Client: The target is a lysozyme inhibitor LprI family protein from Pleomorphomonadaceae: MTVCRRVVFSVLALTMATLSPAAGRAADPSFDCDRPKGEIETLICGDDELAALDVELAKAFAGALARSAANNVQDLRSSQDDWVKARNACRQADDKRGCAIDAYRKRLGEI

The starting antibody Fv, numbered sequentially along each chain (HC and LC), is: VH: EVQLVESGGGLVQPGGSLRLSCAASGFTRSFPIMSWVRQAPGKGLEWVASIIRYLGTADYADSVKGRFTISADTSKNTAYLQMNSLRAEDTAVYYCARVRLFPLLIDLWGQGTLVTVSS VL: DIQMTQSPSSLSASVGDRVTITCRASQDINKYLAWYQQKPGKAPKLLIYSTDNLDSGVPSRFSGSGSGTDFTLTISSLQPEDFATYYCQQYNGRLFTFGQGTKVEIK

A model of the two together, with the target as the first chain:
Amino acid sequence: MTVCRRVVFSVLALTMATLSPAAGRAADPSFDCDRPKGEIETLICGDDELAALDVELAKAFAGALARSAANNVQDLRSSQDDWVKARNACRQADDKRGCAIDAYRKRLGEI
Amino acid sequence: EVQLVESGGGLVQPGGSLRLSCAASGFTRSFPIMSWVRQAPGKGLEWVASIIRYLGTADYADSVKGRFTISADTSKNTAYLQMNSLRAEDTAVYYCARVRLFPLLIDLWGQGTLVTVSS
Amino acid sequence: DIQMTQSPSSLSASVGDRVTITCRASQDINKYLAWYQQKPGKAPKLLIYSTDNLDSGVPSRFSGSGSGTDFTLTISSLQPEDFATYYCQQYNGRLFTFGQGTKVEIK
């Protein structure tokens, strides 16, 4: 049958998402979605675009961490903590999803 | 639920080698950093090694540099600790740990595997 | 490496007591200090991160304070389940270090 698992890559593949073995879960972010730390992490866990941005930022940050001297990452760490607070403040926005997407894309441009 | 399961511990003679494995179940493709932390009997916690999974960049405690190698297999969601030239002072429970990035800290521990180095 | 020194090494206390444990770093670690609780035969459990942020599910009787090189874990009213060994840990860079531990025992 031409409409098996491989048909998911055709134009109709998006309608076959219900056949995914991972029932109801979006792409995996860089953290444990069984223990999200607050509303914005919960939002990320339910959204494929946000989860993908989170993984992209995790890779970029890990790269910055590796390029830093092992004993001198304070500025990088502090700026990332400030960013996490700013991202989580998106719980107060009218468009929480749009706010979070913008936060991720801005941070990816900075590091 | 994500769990970390260590394996490969056991009894080994001084100068011997042992390879520990840490398998992460569930949520694994996003694992940025894996660490090993050990605890000698009756003693405190000692960080041993970490690996940045995406880059293969590894850091080691001075006590194990040149003898231990941390590695990761991203396709299997597994980290390894190759321990060579083992000494009696390497006797410990070895914990696998996950380091999340946001914030950067150990947020998940395995239950540990015992390594005993004795003649 | 950044050395972490806990004080005291052990203490005895009664249920209801206020307990204070200190941790000193050999150099400035900003706020990048975590506290862990460990019971015999168990893996450590995260209590506090970034000096004063309680991890999810940690009772409010636990609190942390400090900055730079001097840090404190406080248990405002000790409960029976709080008898354990406590470790501080710095994570200021990629190289982690733990304090030697503080054992909290029943008086």

Consultant: Every structure and binding effect here is computed, not measured.

Client: What happens to affinity when LC Lys31His is introduced?

Consultant: Predicted affinity holds steady. In CDR-L1, Lys31 sits near the target's like-charged Lys85, while histidine only grazes target Asp81. Removing that apparent repulsion brings no clear benefit, so the starting design remains the parent sequence.

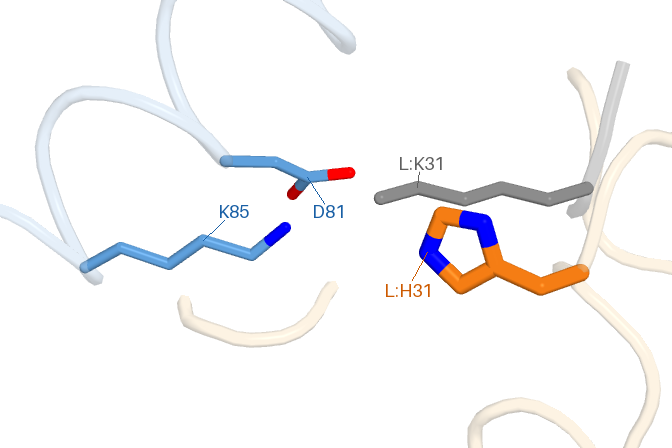
LC Lys31His near target Asp81 and Lys85, with the old side chain gray, the new one orange and target residues blue. Here and below, any dashes link polar atoms that lie close in one sampled model; the text counts only contacts that most of the models share.

Client: Compare HC Leu55Phe/Arg98Lys with the parent sequence: which binds more tightly?

Consultant: The variant is predicted to, and it becomes the parent sequence. In CDR-H2, Leu55 only brushes target Ala62, Gly63 and Ala66, whereas phenylalanine rests against them. Such small residues plausibly leave room for a ring on the helix. CDR-H3 position 98 stays in faint contact around target Asp32. The ring is the more obvious explanation, but neither mutation is tested alone.

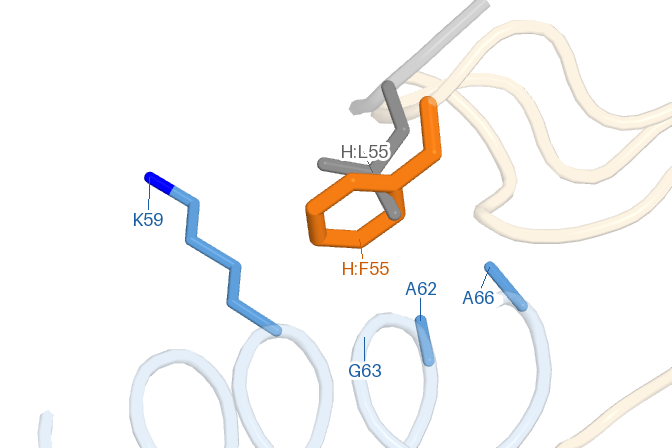
HC Leu55Phe with target Lys59, Ala62, Gly63 and Ala66.

Client: If you tried HC Asp59Ser/LC Tyr49His, what would you anticipate?

Consultant: A large decline in predicted binding, so both are dropped. LC framework Tyr49 lies against target Lys37, and HC Asp59 skims target Ala70; neither replacement keeps a steady contact. HC Phe102 also loses target Leu57, and HC Val2 and Phe27 lose their packing, suggesting a wider loosening.

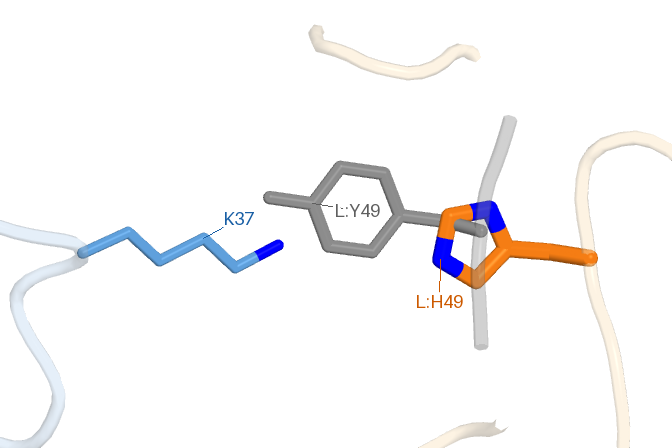
LC Tyr49His beside target Lys37.

Client: With HC Leu101Val, would the complex be more or less stable?

Consultant: About equally stable in the prediction, so leucine stays. Both side chains pack from CDR-H3 against target Ala58 and Phe61, a hydrophobic patch that seems to accept either size. A salt bridge appears between LC Asp55 and target Arg35, without evident gain.

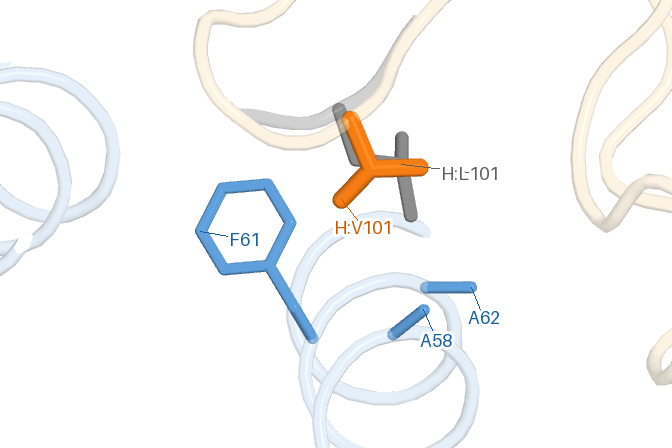
HC Leu101Val with target Ala58, Phe61 and Ala62.

Client: What is the expected outcome of HC Ile52Met/Leu104Trp?

Consultant: Binding is likely impaired, and the parent sequence stands. Ile52 in CDR-H2 covers target Ala62, Leu65 and Ala66; methionine gives up Ala62. In CDR-H3, tryptophan meets the same target Leu65 and Arg77 as leucine, so its bulk reaches nothing new. Either mutation could be responsible.

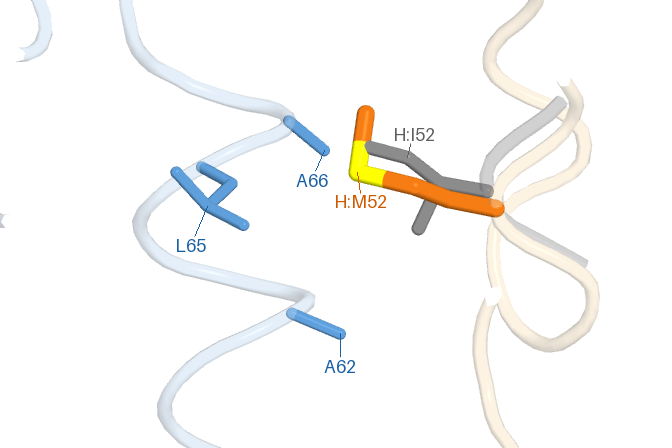
HC Ile52Met with target Ala62, Leu65 and Ala66.

Client: How does affinity respond to HC Thr57Ile/LC Tyr32Lys?

Consultant: Predicted affinity falls, so neither is kept. HC position 57 touches target Ala66 either way. LC Tyr32 lies against target Arg77 and Asp81 and hydrogen-bonds to the aspartate. Lysine forms a salt bridge there but packs only against Arg77, and the charge pair may not repay the lost ring.

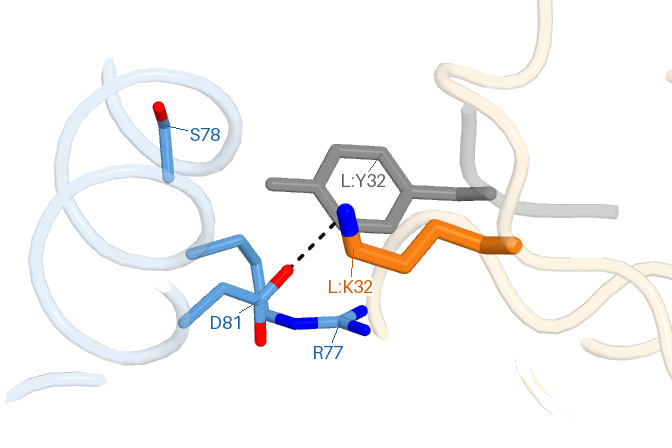
LC Tyr32Lys with target Arg77, Ser78 and Asp81.

Client: Which binds more tightly, HC Pro103Gly/LC Leu95Ala or the parent sequence?

Consultant: The parent sequence, by prediction, so it stays. In CDR-H3, proline barely reaches target Lys37 and Asp81, while glycine makes a backbone hydrogen bond to target Arg77. However, alanine in CDR-L3 loses leucine's contact with target Ala70. Lost packing or a floppier loop may outweigh the new bond.

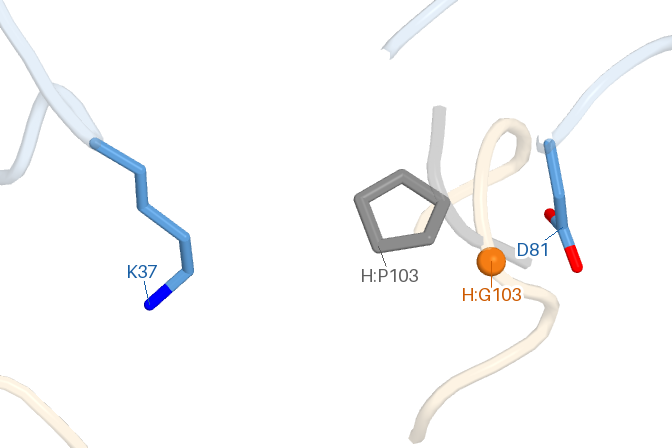
HC Pro103Gly near target Lys37 and Asp81.

Client: What would you anticipate from HC Leu108Phe?

Consultant: Essentially no change in predicted binding, and it is not adopted. At this end of CDR-H3, leucine grazes target Arg35 and phenylalanine grazes target Asp32. The position seems too peripheral for a ring to help.

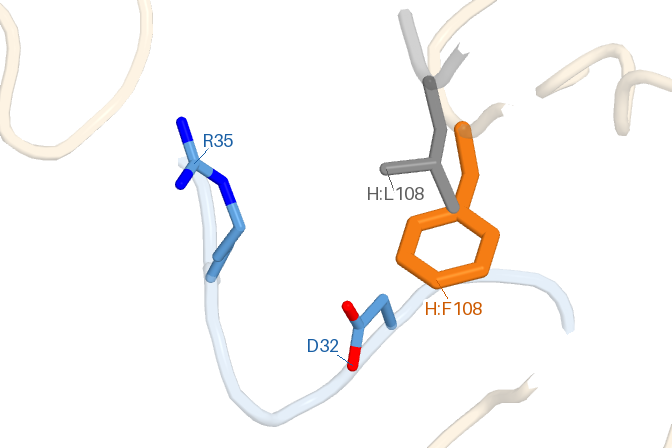
HC Leu108Phe near target Asp32 and Arg35.

Client: Would HC Thr28Gly/LC Ser56Lys make the complex more or less stable?

Consultant: Modelled stability is about the same, so the parent sequence stays. HC Thr28 hydrogen-bonds to target Asp28, and LC Ser56 to the backbone of target Pro36. Both replacements leave only glancing contacts. These bonds to target loops may be worth little because water can replace them.

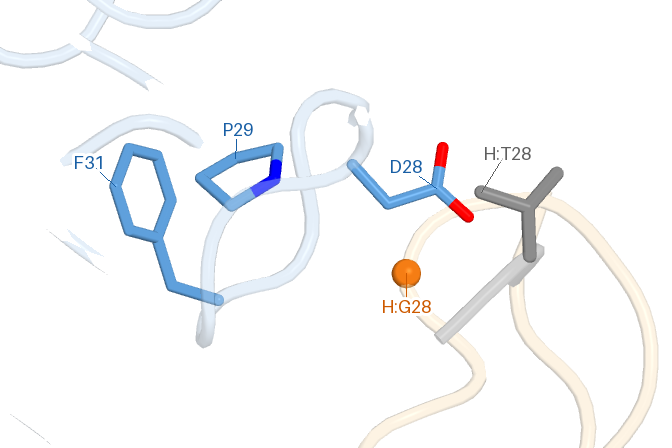
HC Thr28Gly with target Asp28, Pro29 and Phe31, the old binder laid onto the new pose.

Client: Give me the expected outcome of LC Tyr32Trp/Leu95Met.

Consultant: Binding is likely comparable, and neither is carried forward. Tryptophan keeps tyrosine's packing against target Arg77 and Asp81 without the hydrogen bond, while methionine loses target Ala70. Alongside the lysine trial, this suggests the ring at LC 32 matters more than the hydroxyl.

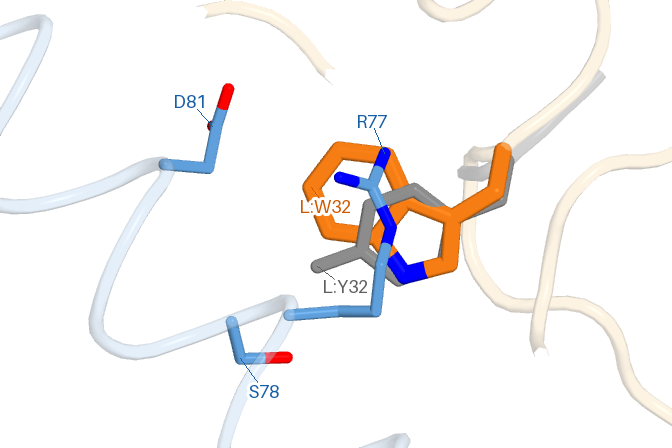
LC Tyr32Trp with target Arg77, Ser78 and Asp81.

Client: What happens to affinity with LC Asn92Glu/Arg94Asn?

Consultant: It is predicted to fall, so both are discarded. In CDR-L3, Arg94 packs against target Leu65 and Ala70 and hydrogen-bonds to the backbone of Leu65, Ser68 and Ala70. The shorter asparagine merely brushes target Val73. Glu92 leans on target Gln74 more firmly than Asn92 does, but apparently cannot compensate.

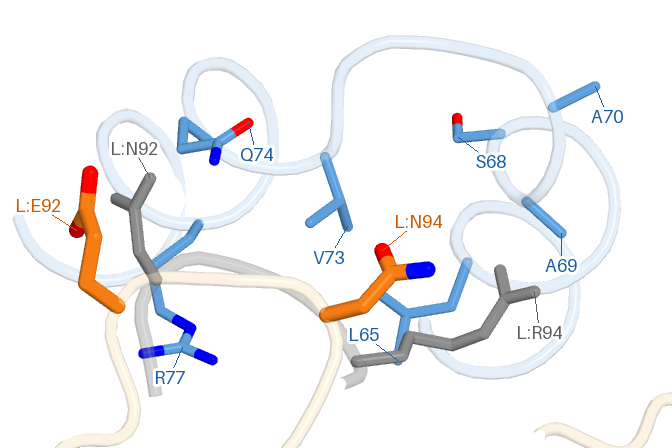
LC Asn92Glu/Arg94Asn with target Leu65, Ser68, Ala70, Val73, Gln74 and Arg77.

Client: Between HC Tyr54Gln/Leu104Gln and the parent sequence, which binds more tightly?

Consultant: Neither; the predictions look equivalent, and the parent sequence stands. Gln54 keeps tyrosine's contact with target Lys59. Gln104 loses target Leu65 but adds a hydrogen bond to its packing against target Arg77, plausibly an even trade at a partly polar site.

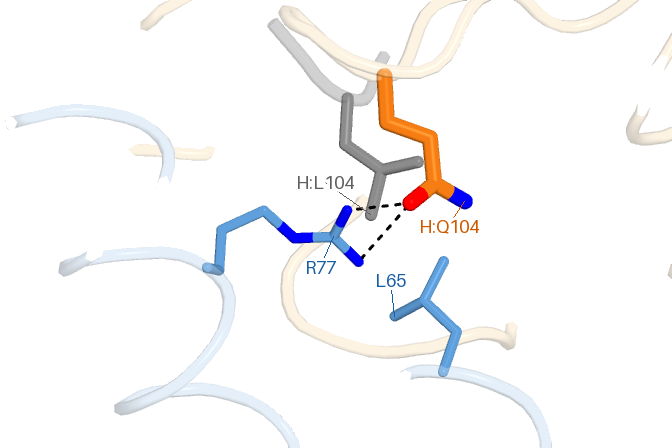
HC Leu104Gln with target Leu65 and Arg77.

Client: What would you anticipate from HC Ile52Leu/LC Arg94Lys?

Consultant: A predicted decline, so neither is kept. HC Leu52 retains only target Ala62, and neighboring HC Phe55 and Thr57 lose target Ala66. LC Lys94 still hydrogen-bonds to the backbone of target Leu65 and Ser68, but trades packing on Leu65 and Ala70 for Val73. Preserving hydrophobicity and charge seems insufficient when shape changes.

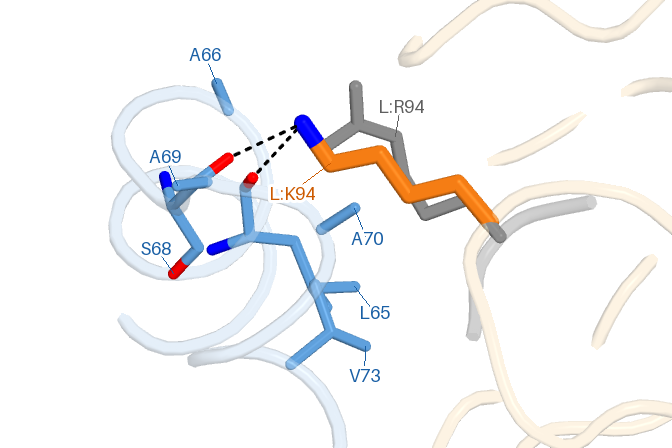
LC Arg94Lys with target Leu65, Ala66, Ser68, Ala70 and Val73.

Client: With HC Pro103Thr/LC Tyr91Asn, is the complex more or less stable?

Consultant: More stable in the prediction, making this the parent sequence. HC Thr103 gains a backbone hydrogen bond to target Arg77, and LC Asn91 preserves tyrosine's backbone bond to that residue. HC Tyr54 gains packing on target Asp28 and Ala62, though other contacts fade. Glycine makes the same Arg77 bond in a losing pair, so that bond is no guarantee. Threonine may hold the loop more firmly, or Asn91 may contribute.

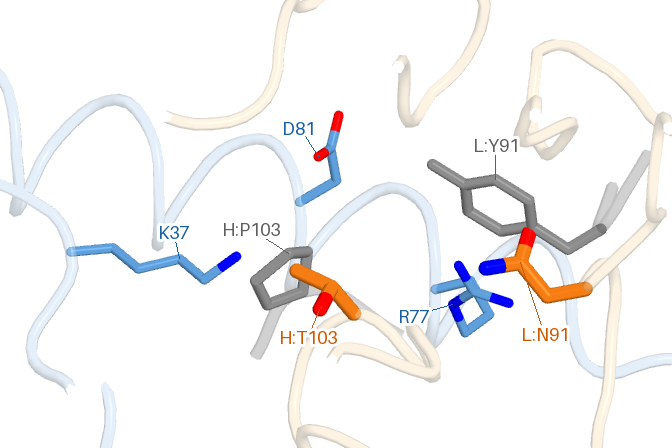
HC Pro103Thr/LC Tyr91Asn with target Lys37, Arg77 and Asp81.

Client: What is the expected outcome of LC Asn92Tyr?

Consultant: Binding is likely improved, and this becomes the parent sequence. In the current parent sequence, Asn92 packs against and hydrogen-bonds to target Gln74. Tyrosine spans target Val73 and Gln74, bonds to the Gln74 backbone, and uses its own backbone to bond to target Arg77. This mutation stands alone, so it earns the credit, probably by covering more of the helix while staying hydrogen-bonded.

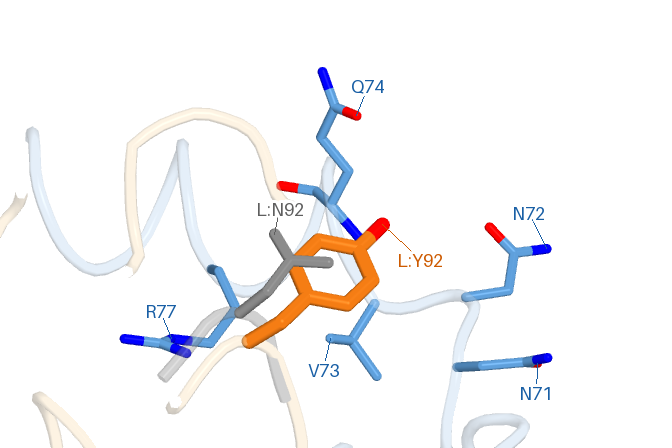
LC Asn92Tyr with target Val73, Gln74 and Arg77.

Client: What does HC Arg100Lys/LC Gly93Tyr do to affinity?

Consultant: Predicted affinity falls, so both are dropped. HC Arg100 in CDR-H3 packs against target Lys37 and forms a salt bridge with target Glu41. Lysine loses both yet remains near Lys37's positive charge. LC Tyr93 reaches target Ala70 and Asn71, where glycine only skims Val73 and Arg77. The binder also shifts position, so the cause is hard to assign.

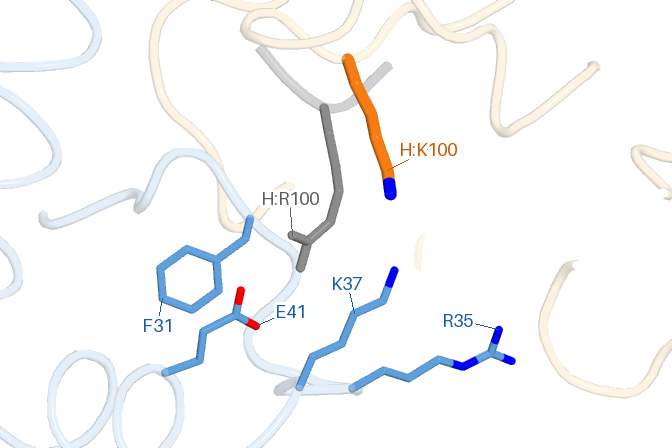
HC Arg100Lys with target Phe31, Arg35, Lys37 and Glu41.

Client: Which design comes out best overall?

Consultant: The one carrying HC Leu55Phe/Arg98Lys/Pro103Thr and LC Tyr91Asn/Asn92Tyr. It is predicted to bind far better than the start, with a confidently modelled interface: VH: EVQLVESGGGLVQPGGSLRLSCAASGFTRSFPIMSWVRQAPGKGLEWVASIIRYFGTADYADSVKGRFTISADTSKNTAYLQMNSLRAEDTAVYYCAKVRLFTLLIDLWGQGTLVTVSS VL: DIQMTQSPSSLSASVGDRVTITCRASQDINKYLAWYQQKPGKAPKLLIYSTDNLDSGVPSRFSGSGSGTDFTLTISSLQPEDFATYYCQQNYGRLFTFGQGTKVEIK

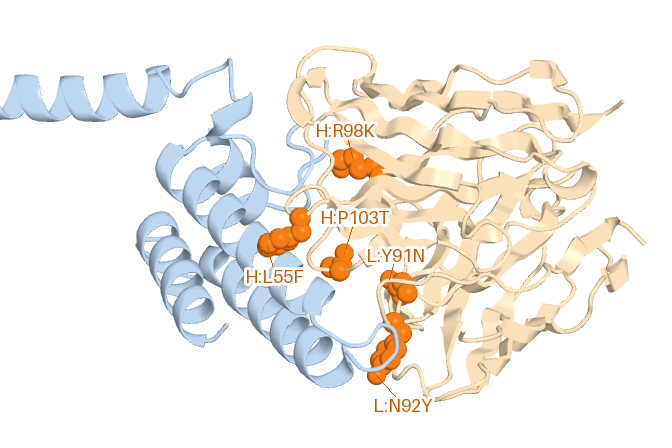
The whole final complex, target pale blue and binder pale orange, with side chains that differ from the start as orange spheres.

Client: What does this target want from a binder?

Consultant: The predictions favor a hydrophobic center: leucine or valine at HC 101 over target Ala58 and Phe61, beside HC Phe102, which is never varied but reaches from target Leu57 to Val84. They favor rings along the helices, with phenylalanine at HC 55, tyrosine or tryptophan at LC 32 and, most clearly, tyrosine at LC 92. Around target Arg77, they favor backbone hydrogen bonds from HC Thr103, LC Asn91 and LC Tyr92, with leucine or glutamine at HC 104.

They also favor keeping HC Ile52 and the arginines at HC 100 and LC 94, which engage target Glu41 and the Leu65 backbone, respectively. Avoid even conservative swaps there, lysine at LC 32, and especially HC Asp59Ser/LC Tyr49His. Those warnings all come from paired mutations, so individual blame remains uncertain.